User: How does a binder grip a site where exposed nonpolar side chains and a strand's backbone lie among charged residues? The target is a DUF4390 domain-containing protein from Betaproteobacteria.

Target: MHRRRFLLALPFAWAAHAQNRPLPLASPVDAVHVYIVPTDDISEETAGSIARALSSESGLWIKSTLWTPVDGLEPFAGTNQYAAEDFFPIPQRLSRVLRDVSPRTYFIVLTTRDINARSRNFRFQYSYHSPMTNTSVLSVARLRYQIDGTPAPVDLVVSRVTKMLMRIVGEMRMGWKRNGDPADLMYAPIMSVEDIDRMNLSHTIRSRKEAL

Starting minibinder: MTLREEIKELLERKDIKSARELREEFKKILQKHASSFSPEVKFEPGLEGFSLEELKEYIEENIDVFIKLYGKE

Computed backbone of the complex, before any changes:
Amino acid sequence: MHRRRFLLALPFAWAAHAQNRPLPLASPVDAVHVYIVPTDDISEETAGSIARALSSESGLWIKSTLWTPVDGLEPFAGTNQYAAEDFFPIPQRLSRVLRDVSPRTYFIVLTTRDINARSRNFRFQYSYHSPMTNTSVLSVARLRYQIDGTPAPVDLVVSRVTKMLMRIVGEMRMGWKRNGDPADLMYAPIMSVEDIDRMNLSHTIRSRKEAL
Amino acid sequence: MTLREEIKELLERKDIKSARELREEFKKILQKHASSFSPEVKFEPGLEGFSLEELKEYIEENIDVFIKLYGKE
């Protein structure tokens, strides 16, 4: 007689908000919208605090993972700068073991290492986004300093990291669009920490598509 | 004017006295011409740490990248 069918994991295009409607046959699994992945010198406590703040600000289900080691990466020759793409295996591994994720869960890896795209068209990057694989990497290496090269106060660094993370959440999971308003969270292009420091944590929705 | 033409004109301006000023004017030009960003990879590059002359050279050397990232469709 028959083989068994197994109810597989949901397709990669599963909607962000769970279907709570009355179809009792197939219950969609509620899944975390965004996972923050602390690495290097970023503690679980810090990542958890940021995840809670982002969840409160966005209304999305945002969590942090346990601290995740990043072993065996080599910087670009002659530099202390790492390819952002080399961090991508981390979310791939985590998605196989975390019980509350789906193909639509977005992962953001936080690192204290300086990063660049492997193409190295730019001198460095604050962040690197791979929306097709639901992964971003955010480096705090350049966010830790004032323009004069001295260390930035901790609360300024946390503010910068929170803004950069909320930009990723807004763009990747809330449909927010980049704009030219220097006070808006979605201001672009970001070319220095001064651009980050001038923006608010808030975004003014400018179109119907952004609203959803 | 095209994005390339505006960038080249910017790089010839004599009234810009610092890298910070050049960055601010460059952002205005990119924003004026921005019709889309590449959806597959979204760069957030920084342009800190340049002297004025270094930044002019950098923008000129990478002009095709900026046009690809910020140019019209």

Model: It has to cover the greasy patches while satisfying nearby charges and hydrogen bonds. All structures and changes in binding here are computed, not measured.

User: Binder loop residue Lys42 touches target His129 and Arg178 and salt-bridges Glu171. Would you expect Lys42Asn to help engagement?

Model: Yes, it should help, and it carries forward. Asparagine loses the salt bridge, keeps a backbone hydrogen bond with target His129 and touches Tyr128. Removing positive charge near Arg178 may be the benefit.

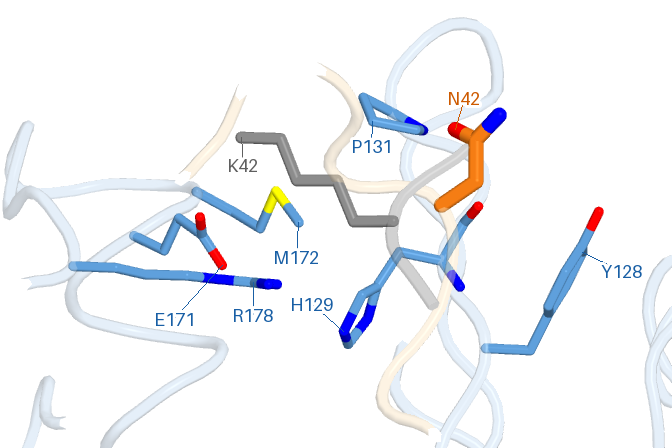
Lys42Asn near target Tyr128, His129 and Arg178, with the old side chain gray, the new orange and target residues blue. Each close-up shows one of several predicted models, with close polar atoms joined by dashes; a bond that most other predictions lack is treated as absent in the text.

User: Binder strand residue Pro45 touches target Phe122, while Lys68 in the binder's third helix has no lasting contact. Would Pro45Ile/Lys68Glu hurt the predicted grip?

Model: No, it should improve it greatly, and both substitutions stay. Isoleucine still meets target Phe122, and glutamate salt-bridges Arg120. A better strand former, the new charge pair or both could be responsible.

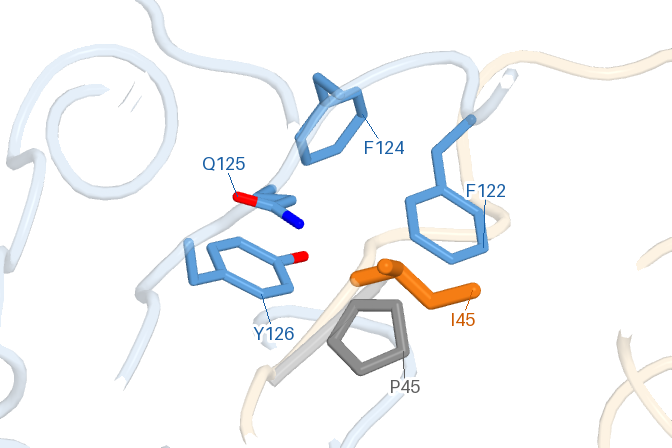
Pro45Ile near target Phe122 and Tyr126.

User: Binder loop residue Pro39 lacks a steady partner, and strand residue Phe43 touches target Phe122 and Tyr128. Which direction does predicted affinity move with Pro39Glu/Phe43Met?

Model: Upward, making this the best design so far. Glutamate pairs with target Lys177, and methionine keeps both aromatic neighbors. Either the added attraction or more flexible packing might explain it.

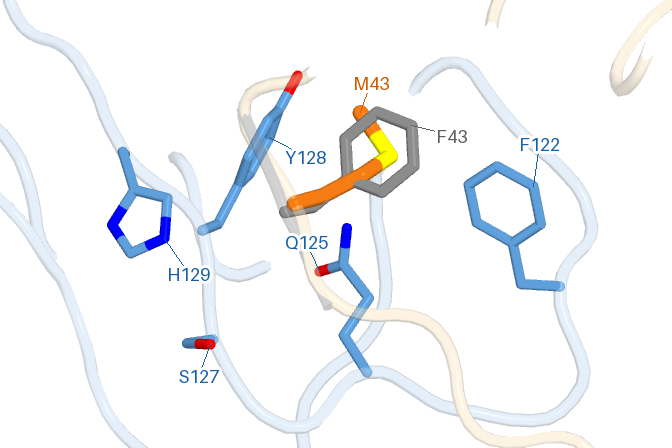
Phe43Met near target Phe122 and Tyr128.

User: Binder Glu39 now pairs with target Lys177, and Ile45 meets target Phe122. Would you expect Glu39Asp/Ile45Phe to help?

Model: No, it should hinder engagement severely, so it is dropped. The salt bridge survives and phenylalanine adds target Gln125, but the ring may fit poorly or the shorter acid may tug the loop.

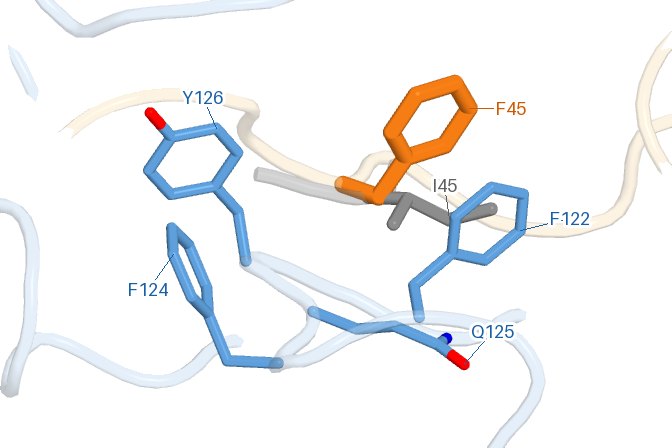
Ile45Phe near target Phe122 and Gln125.

User: Binder Met43 rests against target Phe122 and Tyr128. Would Met43Trp hurt the modelled grip?

Model: Yes, it should weaken binding greatly, so methionine stays. Tryptophan also reaches target Arg120 and Gln125, but contacts elsewhere with Met191, Gly180 and Arg178 disappear. Its bulk probably displaces other parts of the binder.

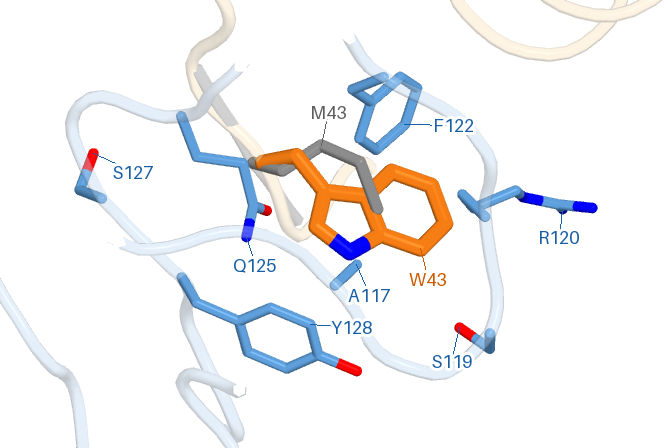
Met43Trp near target Arg120, Phe122 and Tyr128.

User: Phe26, in the binder's second helix, leans on target Met191. Where does predicted affinity go with Phe26Ile?

Model: Sharply downward, so phenylalanine remains. Isoleucine only grazes target Met191, and binder Leu30 loses it too. The shorter side chain likely leaves this nonpolar patch poorly covered.

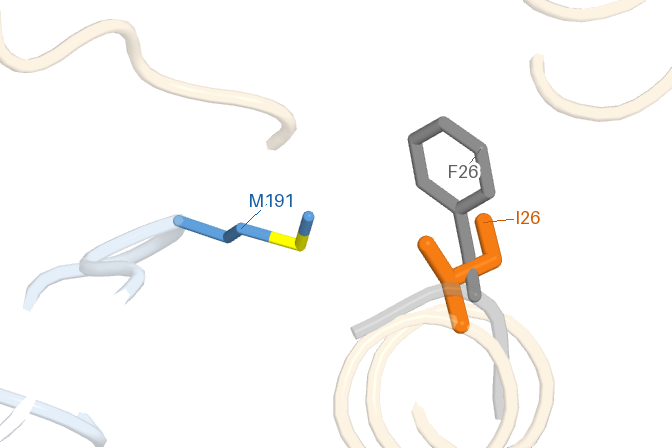
Phe26Ile near target Met191.

User: Would you expect Glu39Pro/Ile45Glu, replacing the binder's partners for target Lys177 and Phe122, to help?

Model: No, it should hinder engagement greatly, and neither is kept. Proline forfeits the salt bridge, while glutamate still touches target Phe122, presumably an uncomfortable place for a charge.

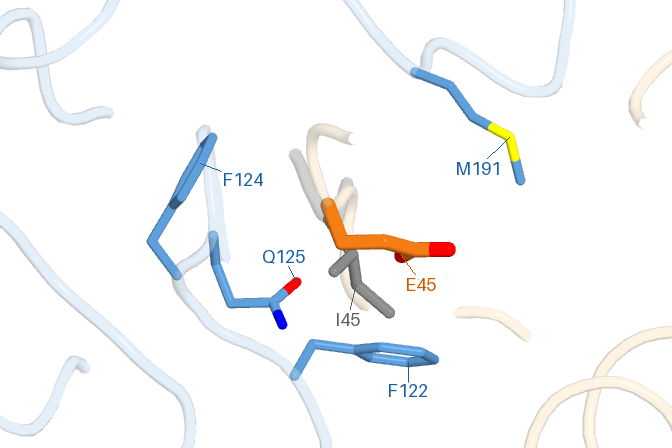
Ile45Glu near target Phe122 and Phe124.

User: Binder loop residue Leu47 and third-helix Tyr70 both touch target Met191, and the tyrosine also meets Pro189. Would Leu47Phe/Tyr70Val hurt the predicted grip?

Model: Yes, it should weaken binding, so it is set aside. Phenylalanine preserves leucine's packing and backbone hydrogen bond, but valine loses steady contact. That gap may be the cost, though neither substitution is tested alone.

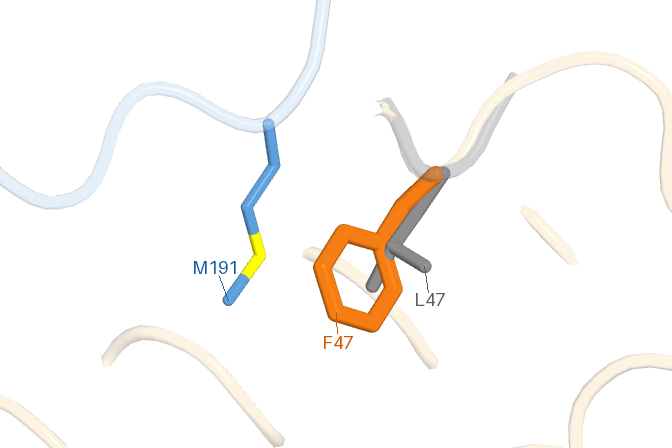
Leu47Phe near target Met191.

User: Binder Met43 touches target Phe122 and Tyr128. Its strand neighbor Glu44 pairs with the target backbone, hydrogen-bonds Ser127 and His129, and salt-bridges Arg167. Which way does predicted affinity move with Met43Lys/Glu44Tyr?

Model: Far downward, and the pair is discarded. No reliable bound arrangement emerges, so contacts cannot explain the result.

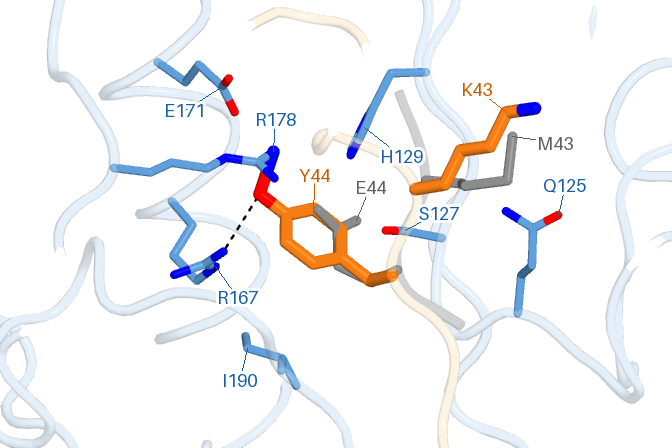
Met43Lys/Glu44Tyr with target Ser127, His129 and Arg167.

User: Would you expect Glu44Asp, shortening the binder's partner for target Arg167, to help?

Model: No, it should hinder engagement severely, so glutamate stays. Aspartate keeps the salt bridge and hydrogen bonds, yet binder Leu30, Phe37 and Ser38 lose contacts. Reaching the same partners with less length may pull the binder out of place.

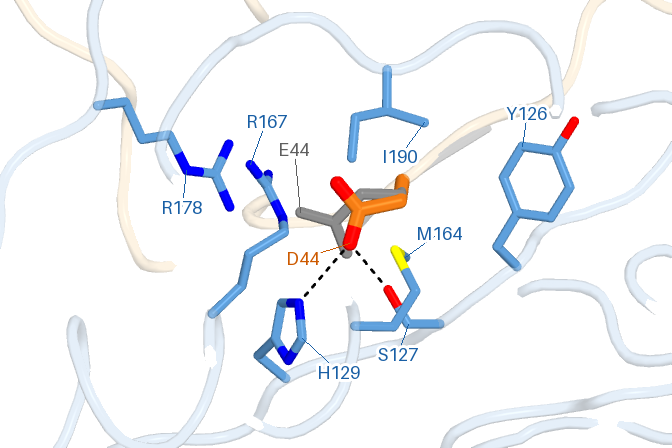
Glu44Asp near target Ser127, His129 and Arg167.

User: Binder loop residue Ser38 makes a backbone hydrogen bond to target Arg178. Would Ser38Trp hurt the modelled grip?

Model: No, binding should hold about steady, and serine is retained. Tryptophan keeps that bond and touches target Ala188 as binder Phe37 lets go of it, apparently an even trade.

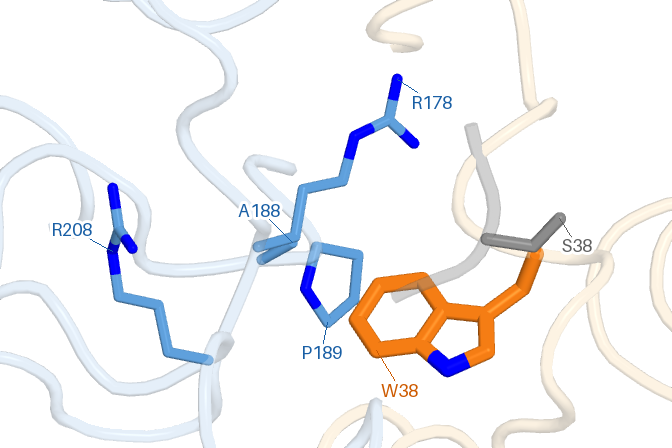
Ser38Trp near target Arg178 and Ala188.

User: In that binder loop, Phe37 covers target Arg178, Asn179, Gly180 and Ala188, while Asn42 touches target His129 and Pro131. Where does predicted affinity go with Phe37Met/Asn42Ser?

Model: Downward, so neither carries forward. Methionine retains only target Arg178, and serine hydrogen-bonds that arginine but loses Pro131. Reduced packing at either position could be the cause.

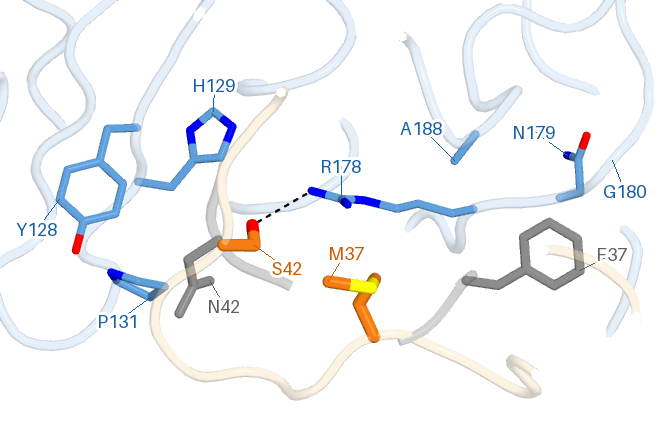
Phe37Met/Asn42Ser near target His129, Pro131 and Arg178.

User: Binder Glu24, in the second helix, salt-bridges target Arg198 near Glu194 and Asp195. Binder Tyr70 covers target Pro189 and Met191. Would you expect Glu24Lys/Tyr70Ala to help?

Model: No, it should hinder engagement greatly, and it is dropped. Neither new residue holds a steady contact, despite the acids available to lysine. The lost salt bridge and lost ring may both matter.

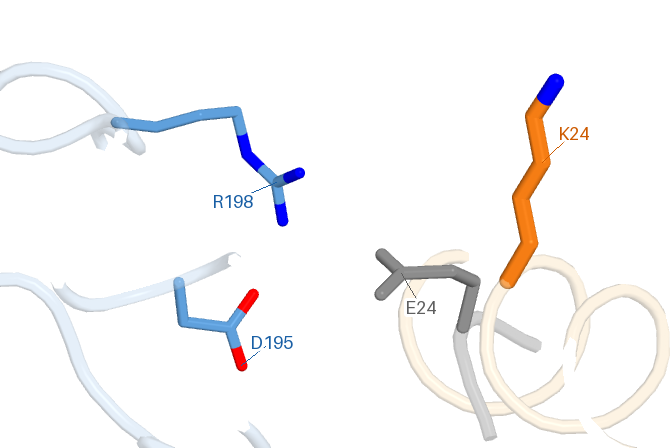
Glu24Lys near target Asp195 and Arg198.

User: Would Glu44Tyr/Ile45Glu, changing the binder's partners for target Arg167 and Phe122, hurt the predicted grip?

Model: Yes, it should weaken binding severely, so neither stays. Tyrosine hydrogen-bonds target Arg167 but loses the salt bridge and backbone pairing with Tyr126 and Ser127. The new glutamate touches target Phe122 and pairs with Ile190's backbone, suggesting a less favorable strand placement.

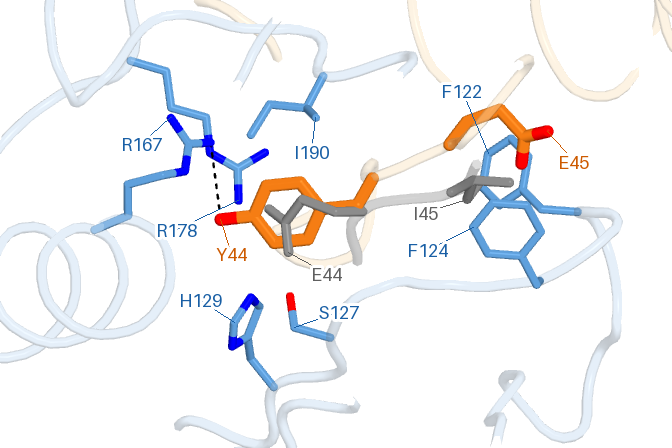
Glu44Tyr/Ile45Glu near target Phe122, Arg167 and Ile190.

User: Binder Asn42 sits against target His129 and Pro131. Which direction does predicted affinity move with Asn42Val?

Model: Downward, so asparagine remains. Valine keeps the backbone bond but rests on target Tyr128 instead, and binder Phe37 and Ser38 lose contacts. Branching near the backbone may reshape the loop.

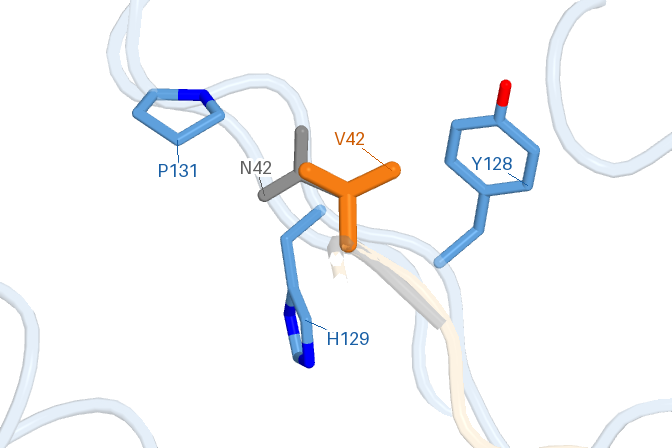
Asn42Val near target Tyr128, His129 and Pro131.

User: Binder Arg20, in the second helix, lies against and salt-bridges target Glu194, and binder Leu47 meets target Met191. Would you expect Arg20Lys/Leu47Gln to help?

Model: No, it should hinder engagement greatly, and it is discarded. The salt bridge and the backbone bond to target Met191 persist, but both positions lose packing and the binder shifts. Those polar links alone seem insufficient to seat it.

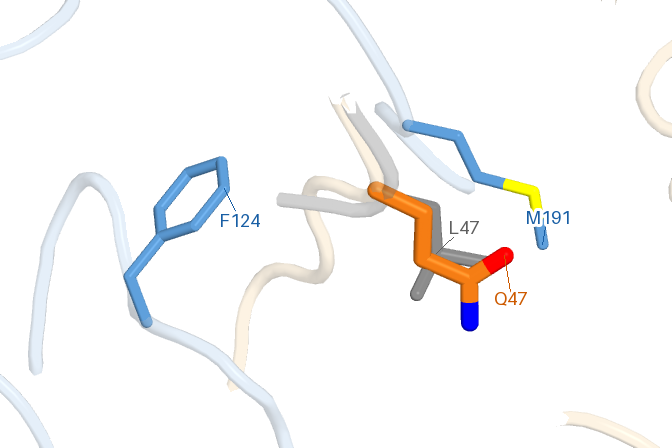
Leu47Gln near target Phe124 and Met191.

User: Binder Glu39 and Glu44 pair with target Lys177 and Arg167, respectively. Would Glu39Tyr/Glu44Asn hurt the modelled grip?

Model: Yes, it should weaken binding sharply, so both acids stay. Tyrosine finds target Pro131, Glu171 and Met172, and asparagine still bonds to Tyr126 and Ser127. That probably cannot repay the loss of both salt bridges.

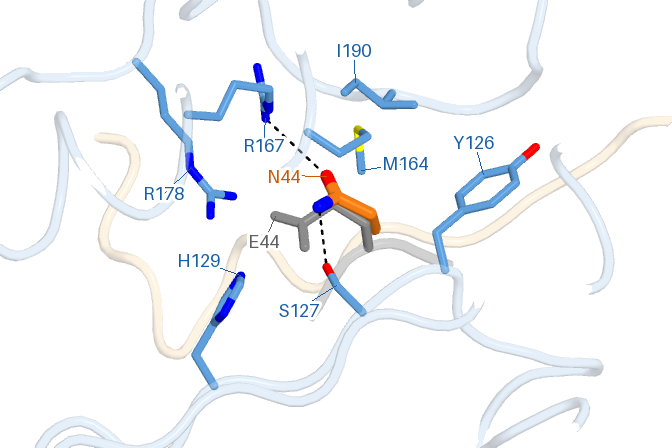
Glu44Asn near target Tyr126, Ser127 and Arg167.

User: Binder Ile45 lies against target Phe122. Where does predicted affinity go with Ile45Leu?

Model: Steeply downward, so isoleucine stays. Leucine still touches target Phe122, and the modest contact changes elsewhere hardly explain the drop. Isoleucine's branching at the beta carbon may better support the strand.

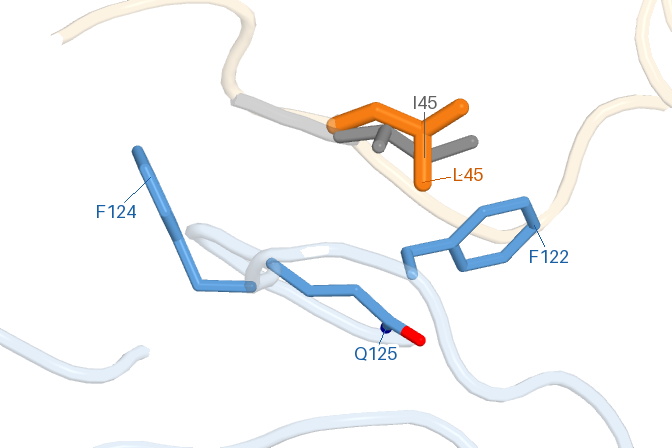
Ile45Leu near target Phe122, Phe124 and Gln125.

User: Which design is best overall, and what does this target want?

Model: The best carries Pro39Glu/Lys42Asn/Phe43Met/Pro45Ile/Lys68Glu. It is predicted to bind far better than the start, with a confidently modelled interface.

Final design: MTLREEIKELLERKDIKSARELREEFKKILQKHASSFSEEVNMEIGLEGFSLEELKEYIEENIDVFIELYGKE

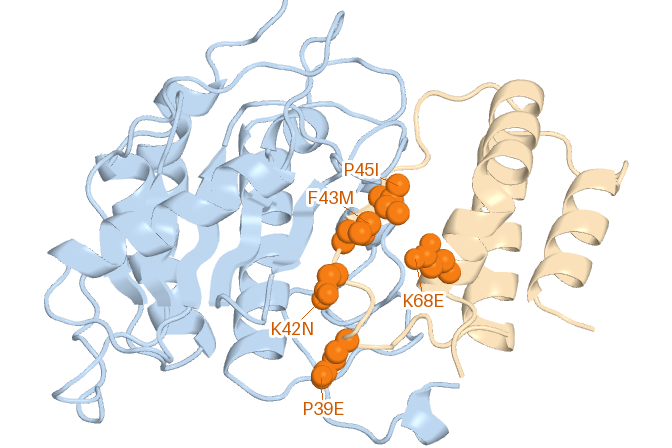
The final complex, target pale blue and binder pale orange, with substituted side chains as orange spheres.

The predictions favor a closely fitted binder strand: flexible Met43 against target Phe122 and Tyr128, the long acid Glu44 reaching target Arg167, and beta-branched Ile45 on target Phe122. They also favor neutral, polar Asn42 just before the strand and aromatic Phe26 over target Met191. Single substitutions support each of these preferences.

With less certainty, because the evidence comes from paired substitutions, they favor acids at binder positions 39 and 68 facing target Lys177 and Arg120, rings at binder positions 37 and 70, and nonpolar Leu47.

They argue against tryptophan at binder position 43, a shorter or uncharged residue at 44, and thinner coverage of target Met191. Even conservative swaps such as Glu44Asp and Ile45Leu, which keep their local contacts, carry large predicted costs.